Changing a nanobody against a bAvd-like protein, step by step

The target was a bAvd-like domain-containing protein from the Parcubacteria group, possibly just one domain of it. The site was a mostly helical surface that mixed hydrophobic side chains with charged ones.

Target sequence: MPVFIHLKELYISWHSKFYKFPKTSKFSIGTKIDSLFVYSIEQVSLANITYNIEKLGHIKIALSSIDTLKVFLQIAWELGLVETKHYSELSEKIDVVGKMLGGWYGQTLKQNSPAKAREK

Starting nanobody (VHH): QVQLVESGGGLVQAGGSLRLSCAASGATGIMELMTWFRQAPGKEREFVAAVGEDGDEKTYLPSVKGRFTISRDNAKNTVYLQMSSLKPEDTAVYYCGGLLVTYTERPTARYYWGQGTQVTVSS

All structures and binding effects here were computed, and none was measured. Numbering runs sequentially along each chain, not by an antibody scheme.

At the start, the binder's CDR3 covered target Ile53, Gly57 and Ile61 and reached Tyr39 and Glu42. CDR1 Glu32 formed a salt bridge with target Lys60, while binder Leu33, Phe47 and Ala50 surrounded target Leu109. Each step changed the template, meaning the best binder so far.

Step 1. With isoleucine in place of Leu99 and histidine in place of Ala109, both in CDR3, predicted binding was weaker. Leu99 had rested on target Gly57 and Tyr105, and Ala109 on target Gly57 and Ile61. The variant had no reliable pose and was dropped. Glycine lets a partner come close to a helix, so altered branching or extra bulk may have fitted poorly.

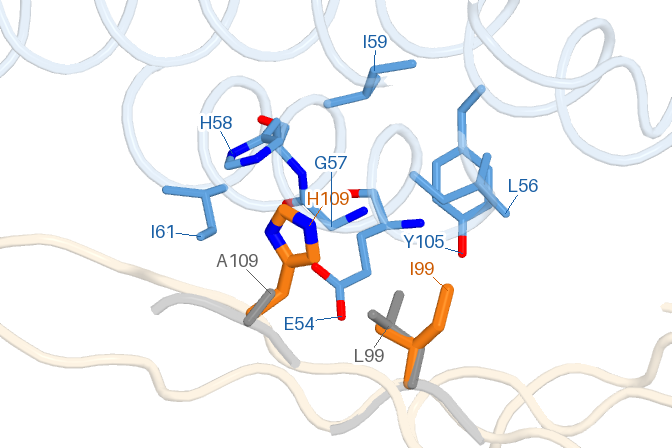
Binder Ile99 and His109 laid onto the template's pose near target Gly57, Ile61 and Tyr105, with old side chains gray, new ones orange and target residues blue. The close-ups each come from a single predicted structure, whose polar contacts are dashed; the text goes by what most predictions agree on, which may be fewer bonds.

Step 2. Glutamate in place of Ala50 and serine in place of Thr59, in CDR2, were predicted to diminish binding greatly. The original residues had touched target Leu109 and Lys110, respectively. A charge beside leucine was a plausible cost, but no dependable pose confirmed it, and the template stayed.

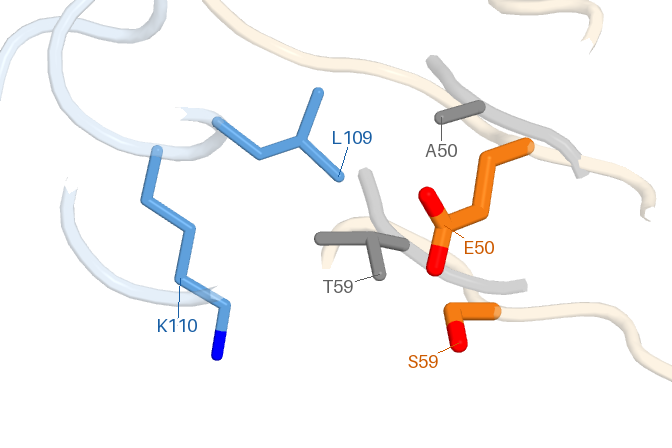
Binder Glu50 and Ser59 with target Leu109 and Lys110.

Step 3. Isoleucine in place of Val101, proline in place of Ala109 and phenylalanine in place of Tyr111 were predicted to boost binding. Val101 had only grazed target Lys60, whereas Ile101 lay against both Lys60 and Ile61. Pro109 still covered target Gly57 and Ile61, and Phe111 still met target Ile53. Binder Pro107 gained contact with target Ile61, while binder Glu32 lost its packing and salt bridge with Lys60. A more hydrophobic, stiffer CDR3 probably suited this helix, though no single change could be credited. All three entered the template.

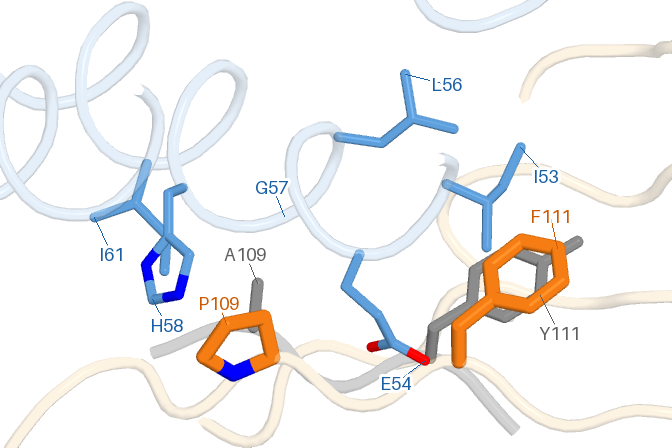
Binder Pro109 and Phe111 with target Ile53, Gly57 and Ile61.

Step 4. By the model, tyrosine in place of Thr35 and phenylalanine in place of Ile101 made the nanobody far less likely to bind. CDR1 Thr35 had just brushed target Leu109, and Ile101 had fitted against target Lys60 and Ile61. Either ring may have been too large. No convincing pose emerged, and neither change was kept.

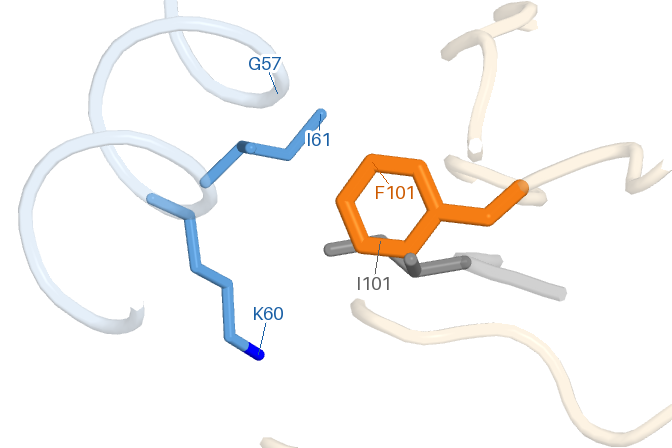
Binder Phe101 with target Gly57, Lys60 and Ile61.

Step 5. Lysine in place of Leu99 with tryptophan in place of Pro109 was predicted to be very damaging. Leu99 had covered target Leu56 and Gly57, and Pro109 target Gly57 and Ile61. The variant could not be placed confidently and was discarded. Burying a charge or a large ring on this close-fitting patch was probably costly.

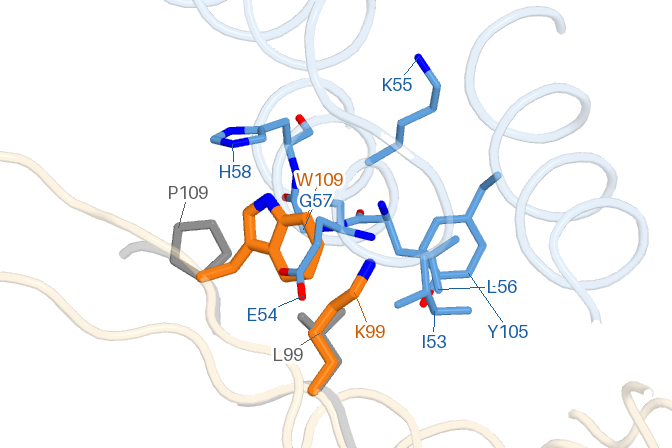
Binder Lys99 and Trp109 laid onto the template's pose near target Leu56, Gly57 and His58.

Step 6. The design with alanine in place of Thr35 and proline in place of Thr108 was superior by the score and became the template. Thr35's faint contact with target Leu109 disappeared, position 108 made no lasting contact before or after, and binder Pro107 left target Ile61. The contacts did not explain the gain, although proline may have steadied CDR3.

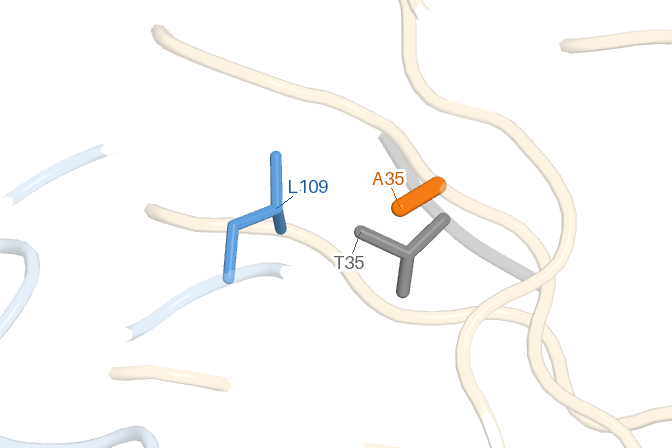
Binder Ala35 with target Leu109.

Step 7. Valine in place of Leu33 and glycine in place of Leu99 left predicted binding much weaker. Leu33 had leaned on target Tyr105 and Leu109, and Leu99 on target Leu56 and Gly57. Shortening both presumably removed hydrophobic packing, though the new pose was too uncertain to tell. Both leucines stayed.

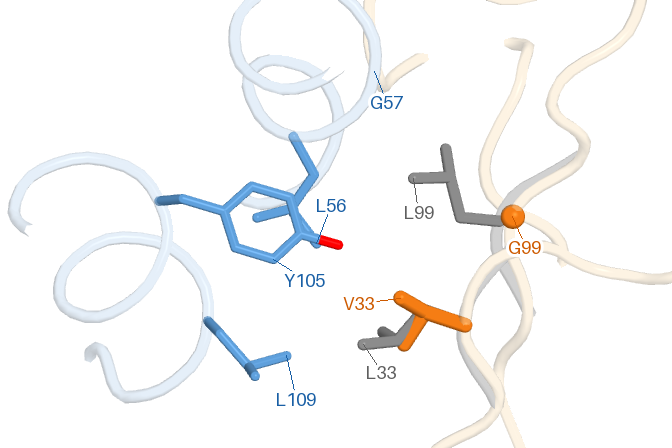
Binder Val33 and Gly99 laid onto the template's pose near target Leu56, Gly57, Tyr105 and Leu109.

Step 8. With tryptophan in place of Glu32 and phenylalanine in place of Pro109, the design was far inferior by the score. Glu32 had been touching target Lys60 again, and Pro109 had nestled against target Gly57, His58 and Ile61. The aromatic rings may have crowded the helix. The variant lacked a trustworthy pose and was set aside.

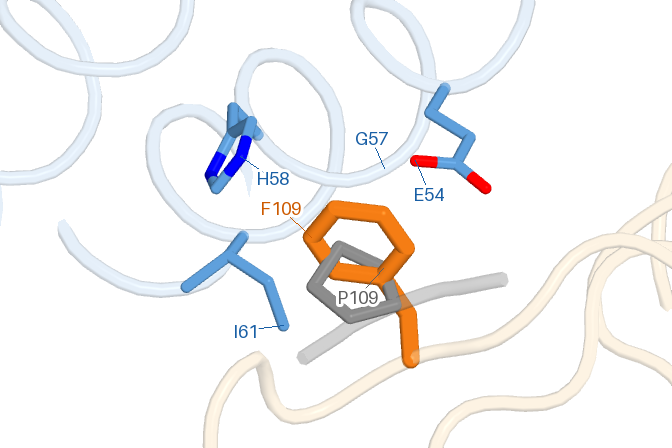
Binder Phe109 with target Gly57, His58 and Ile61.

Step 9. Valine in place of Leu33, now with isoleucine in place of Phe111, was predicted to diminish binding sharply. Leu33 had contacted target Tyr105 and Leu109, while Phe111 had spanned target Ile53 and Leu56. Smaller, beta-branched side chains perhaps could not reach as far. No clear pose was found, and the template stood.

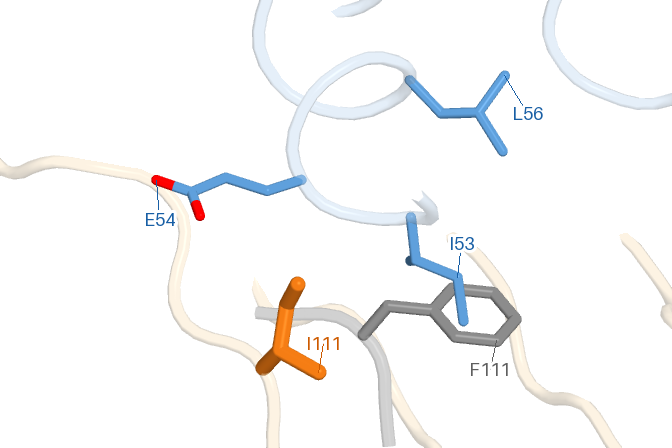
Binder Ile111 with target Ile53, Glu54 and Leu56.

Step 10. Threonine in place of Pro109 and serine in place of Arg110 gave weaker predicted binding and were not kept. Thr109 still touched target Gly57 but lost His58 and Ile61, whereas position 110 only skimmed target Glu54 either way. The loss of proline's packing was therefore the likelier cause.

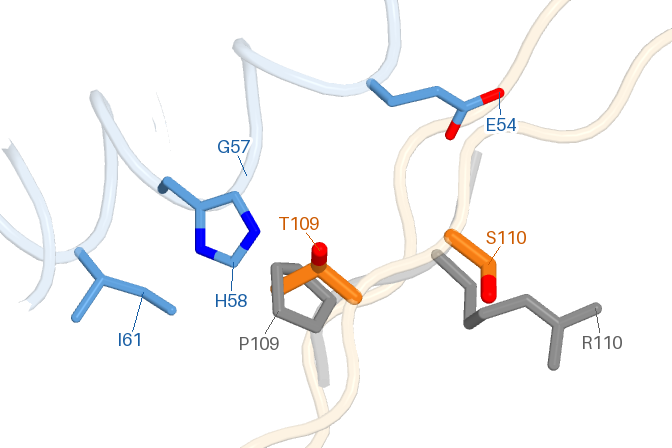
Binder Thr109 and Ser110 with target Glu54, Gly57, His58 and Ile61.

Step 11. With glutamate in place of Gly52 and leucine in place of Glu53, in CDR2, predicted binding was stronger. Neither position had engaged the target steadily, and Leu53 still did not. Glu52, however, formed a salt bridge with target Lys60, and both hydrogen-bonded to and packed against target Tyr105. Framework Arg45 also gained packing and a backbone hydrogen bond with target Asn112. A carboxylate pairing with both lysine and tyrosine was the likeliest explanation, though it was not tested alone. Both changes joined the template.

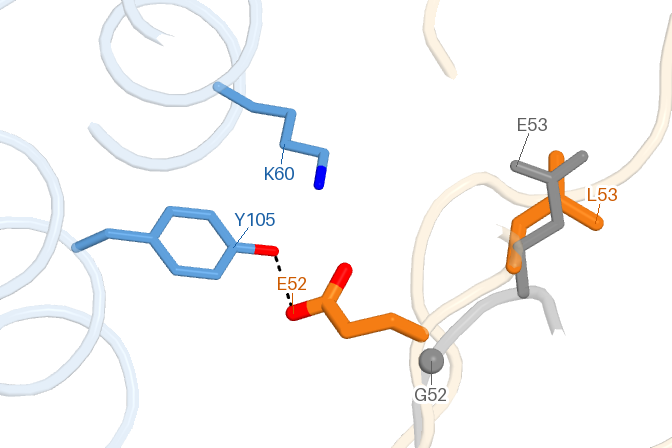
Binder Glu52 and Leu53 with target Lys60 and Tyr105.

Step 12. Glycine in place of CDR2 Asp56 and valine in place of CDR3 Pro107 were predicted to be advantageous and were carried forward. Neither position held a stable target contact before or after, and binder Arg45 lost its hydrogen bond to target Asn112. The contacts left this gain unexplained.

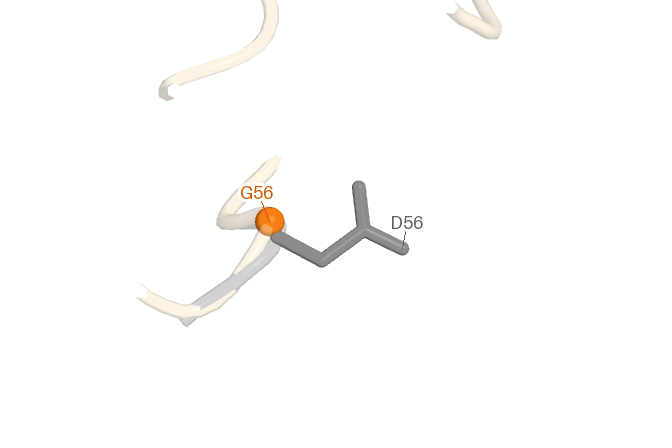
Binder Gly56, with no target residue close enough to be drawn.

Step 13. Valine in place of Leu33, lysine in place of Leu99 and leucine in place of Phe111 made binding far less likely, by the model. The old residues had together covered target Ile53, Leu56, Gly57, Tyr105 and Leu109, and Phe111 had made a backbone hydrogen bond to target Glu54. Much of the hydrophobic interface was probably disturbed at once. The variant, with no settled pose, was dropped.

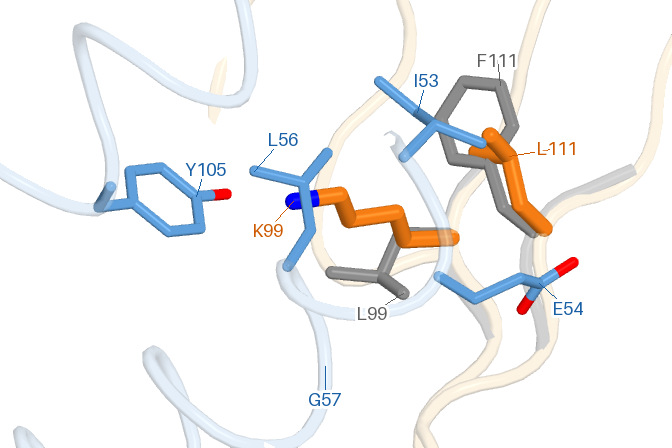
Binder Lys99 and Leu111 laid onto the template's pose near target Ile53, Leu56 and Gly57.

Step 14. Threonine in place of Leu99 and histidine in place of Phe111 were predicted to be severely damaging. The originals had formed a nonpolar cover over target Ile53, Leu56 and Gly57, which smaller, more polar residues presumably matched badly. The pose was uncertain, and the template was retained.

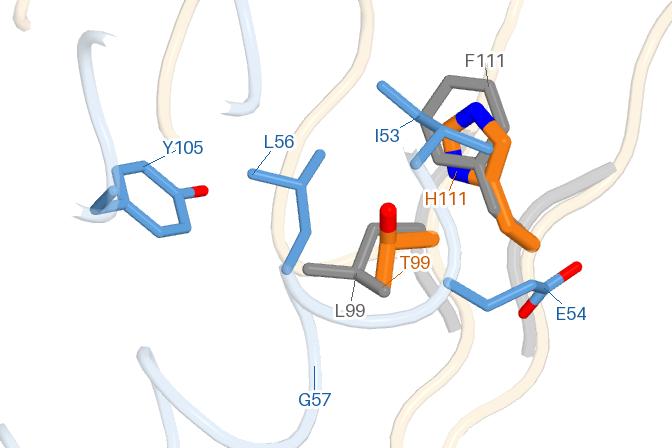
Binder Thr99 and His111 laid onto the template's pose near target Ile53, Leu56 and Gly57.

Step 15. Leucine in place of Ile101, isoleucine in place of Arg110 and glutamine in place of Phe111 produced a design far inferior by the score. Arg110 had hardly met target Glu54, so losing the ring on target Ile53 and Leu56, or reshaping the contact with Lys60 and Ile61, seemed more important. No reliable pose separated these possibilities, and nothing was kept.

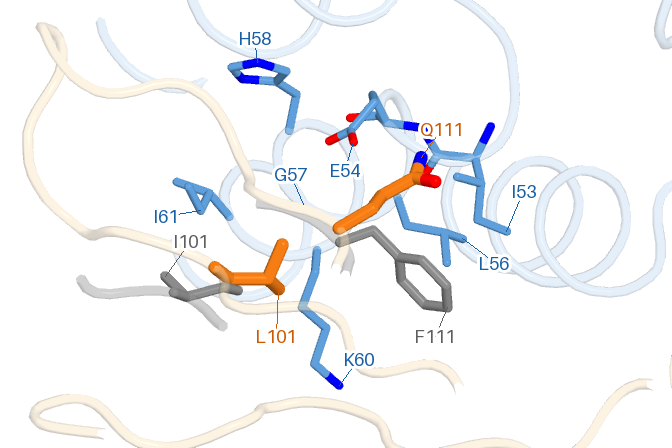
Binder Leu101 and Gln111 laid onto the template's pose near target Ile53, Leu56, Lys60 and Ile61.

Step 16. Aspartate in place of Thr59 and serine in place of Arg110 were predicted to be tolerated, with binding about unchanged. Asp59 turned a glancing contact with target Lys110 into a salt bridge, and Ser110 stayed marginal at target Glu54. Exposed ion pairs often add little because water competes for both charges, which may have applied here. The template stayed.

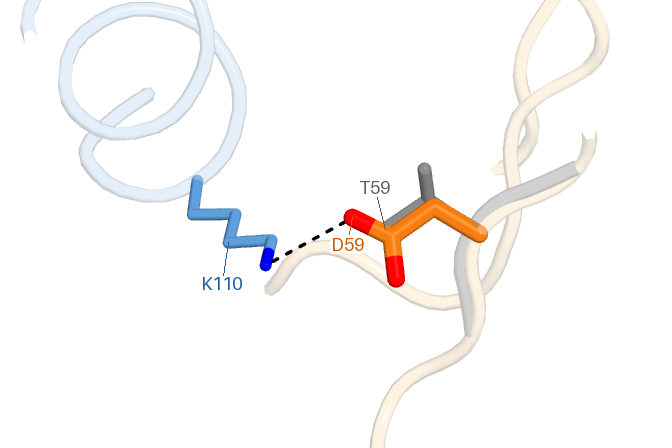
Binder Asp59 with target Lys110.

Step 17. With valine in place of Ala50 and glutamine in place of Glu52, predicted binding was much weaker. Gln52 kept its hydrogen bond and packing with target Tyr105 but lost the salt bridge to Lys60, while Val50, like alanine, only grazed target Leu109. The pose shifted: binder Glu32 and Asp54 paired with target Lys60, binder Leu33 left target Tyr105 and Leu109, and binder Phe47 moved from target Leu109 to Pro114. Lost charge or added bulk could have caused the shift, and neither change was kept.

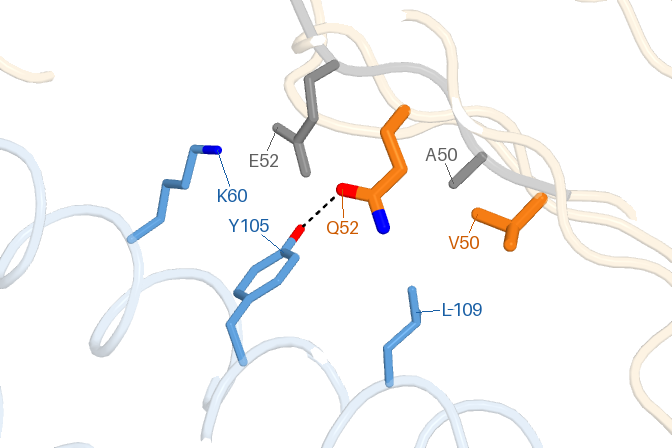
Binder Val50 and Gln52 with target Lys60, Tyr105 and Leu109.

Step 18. Tyrosine in place of Pro109 and asparagine in place of Phe111 were predicted to diminish binding heavily. Pro109 had fitted target Gly57, His58 and Ile61, and Phe111 target Ile53 and Leu56. Tyrosine was plausibly too bulky and asparagine too small and polar. The variant had no credible pose and was discarded.

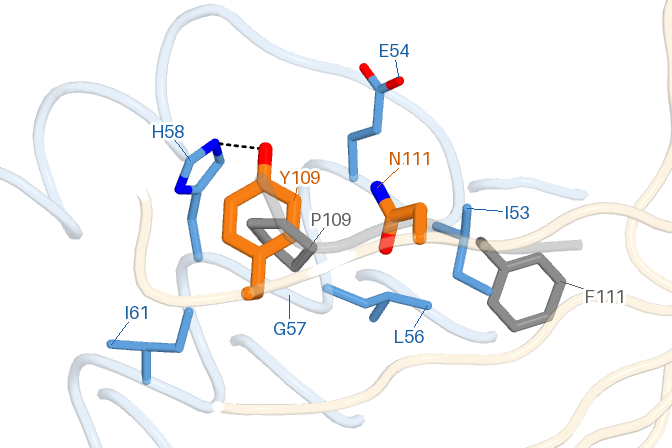
Binder Tyr109 and Asn111 with target Ile53, Leu56, Gly57, His58 and Ile61.

The best design was the template from step 12, carrying the changes of steps 3, 6, 11 and 12. Its predicted binding was far stronger than the start's, and its interface was modelled with confidence.

Final sequence: QVQLVESGGGLVQAGGSLRLSCAASGATGIMELMAWFRQAPGKEREFVAAVELDGGEKTYLPSVKGRFTISRDNAKNTVYLQMSSLKPEDTAVYYCGGLLITYTERVPPRFYWGQGTQVTVSS

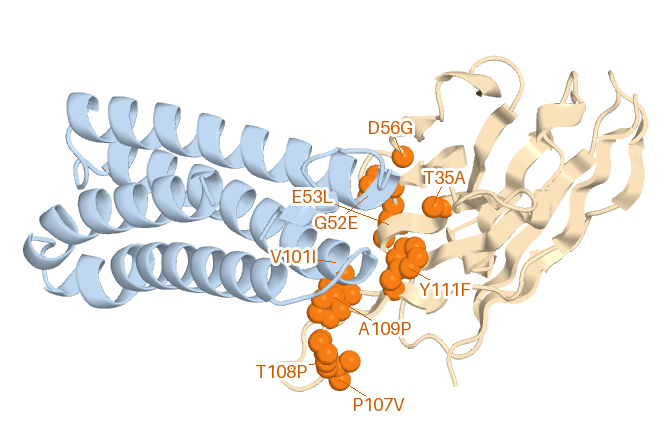
The final complex, with the target pale blue, the binder pale orange and side chains that differ from the start as orange spheres.

The predictions favored a close hydrophobic fit along the target helix from Ile53 to Ile61. That meant binder leucine at 99, isoleucine at 101, compact proline at 109 and phenylalanine at 111, supported by framework Trp113. They also favored binder Leu33 and Phe47 against target Leu109, a small residue at binder position 50, and glutamate at 52 linking target Lys60 and Tyr105. Variants fared poorly when they carried aromatic rings at binder positions 101 or 109, a shorter side chain at 33, or smaller or polar ones at 99 and 111. An extra salt bridge to target Lys110 brought no evident gain. Because every step combined changes, these preferences for individual positions remain inferences.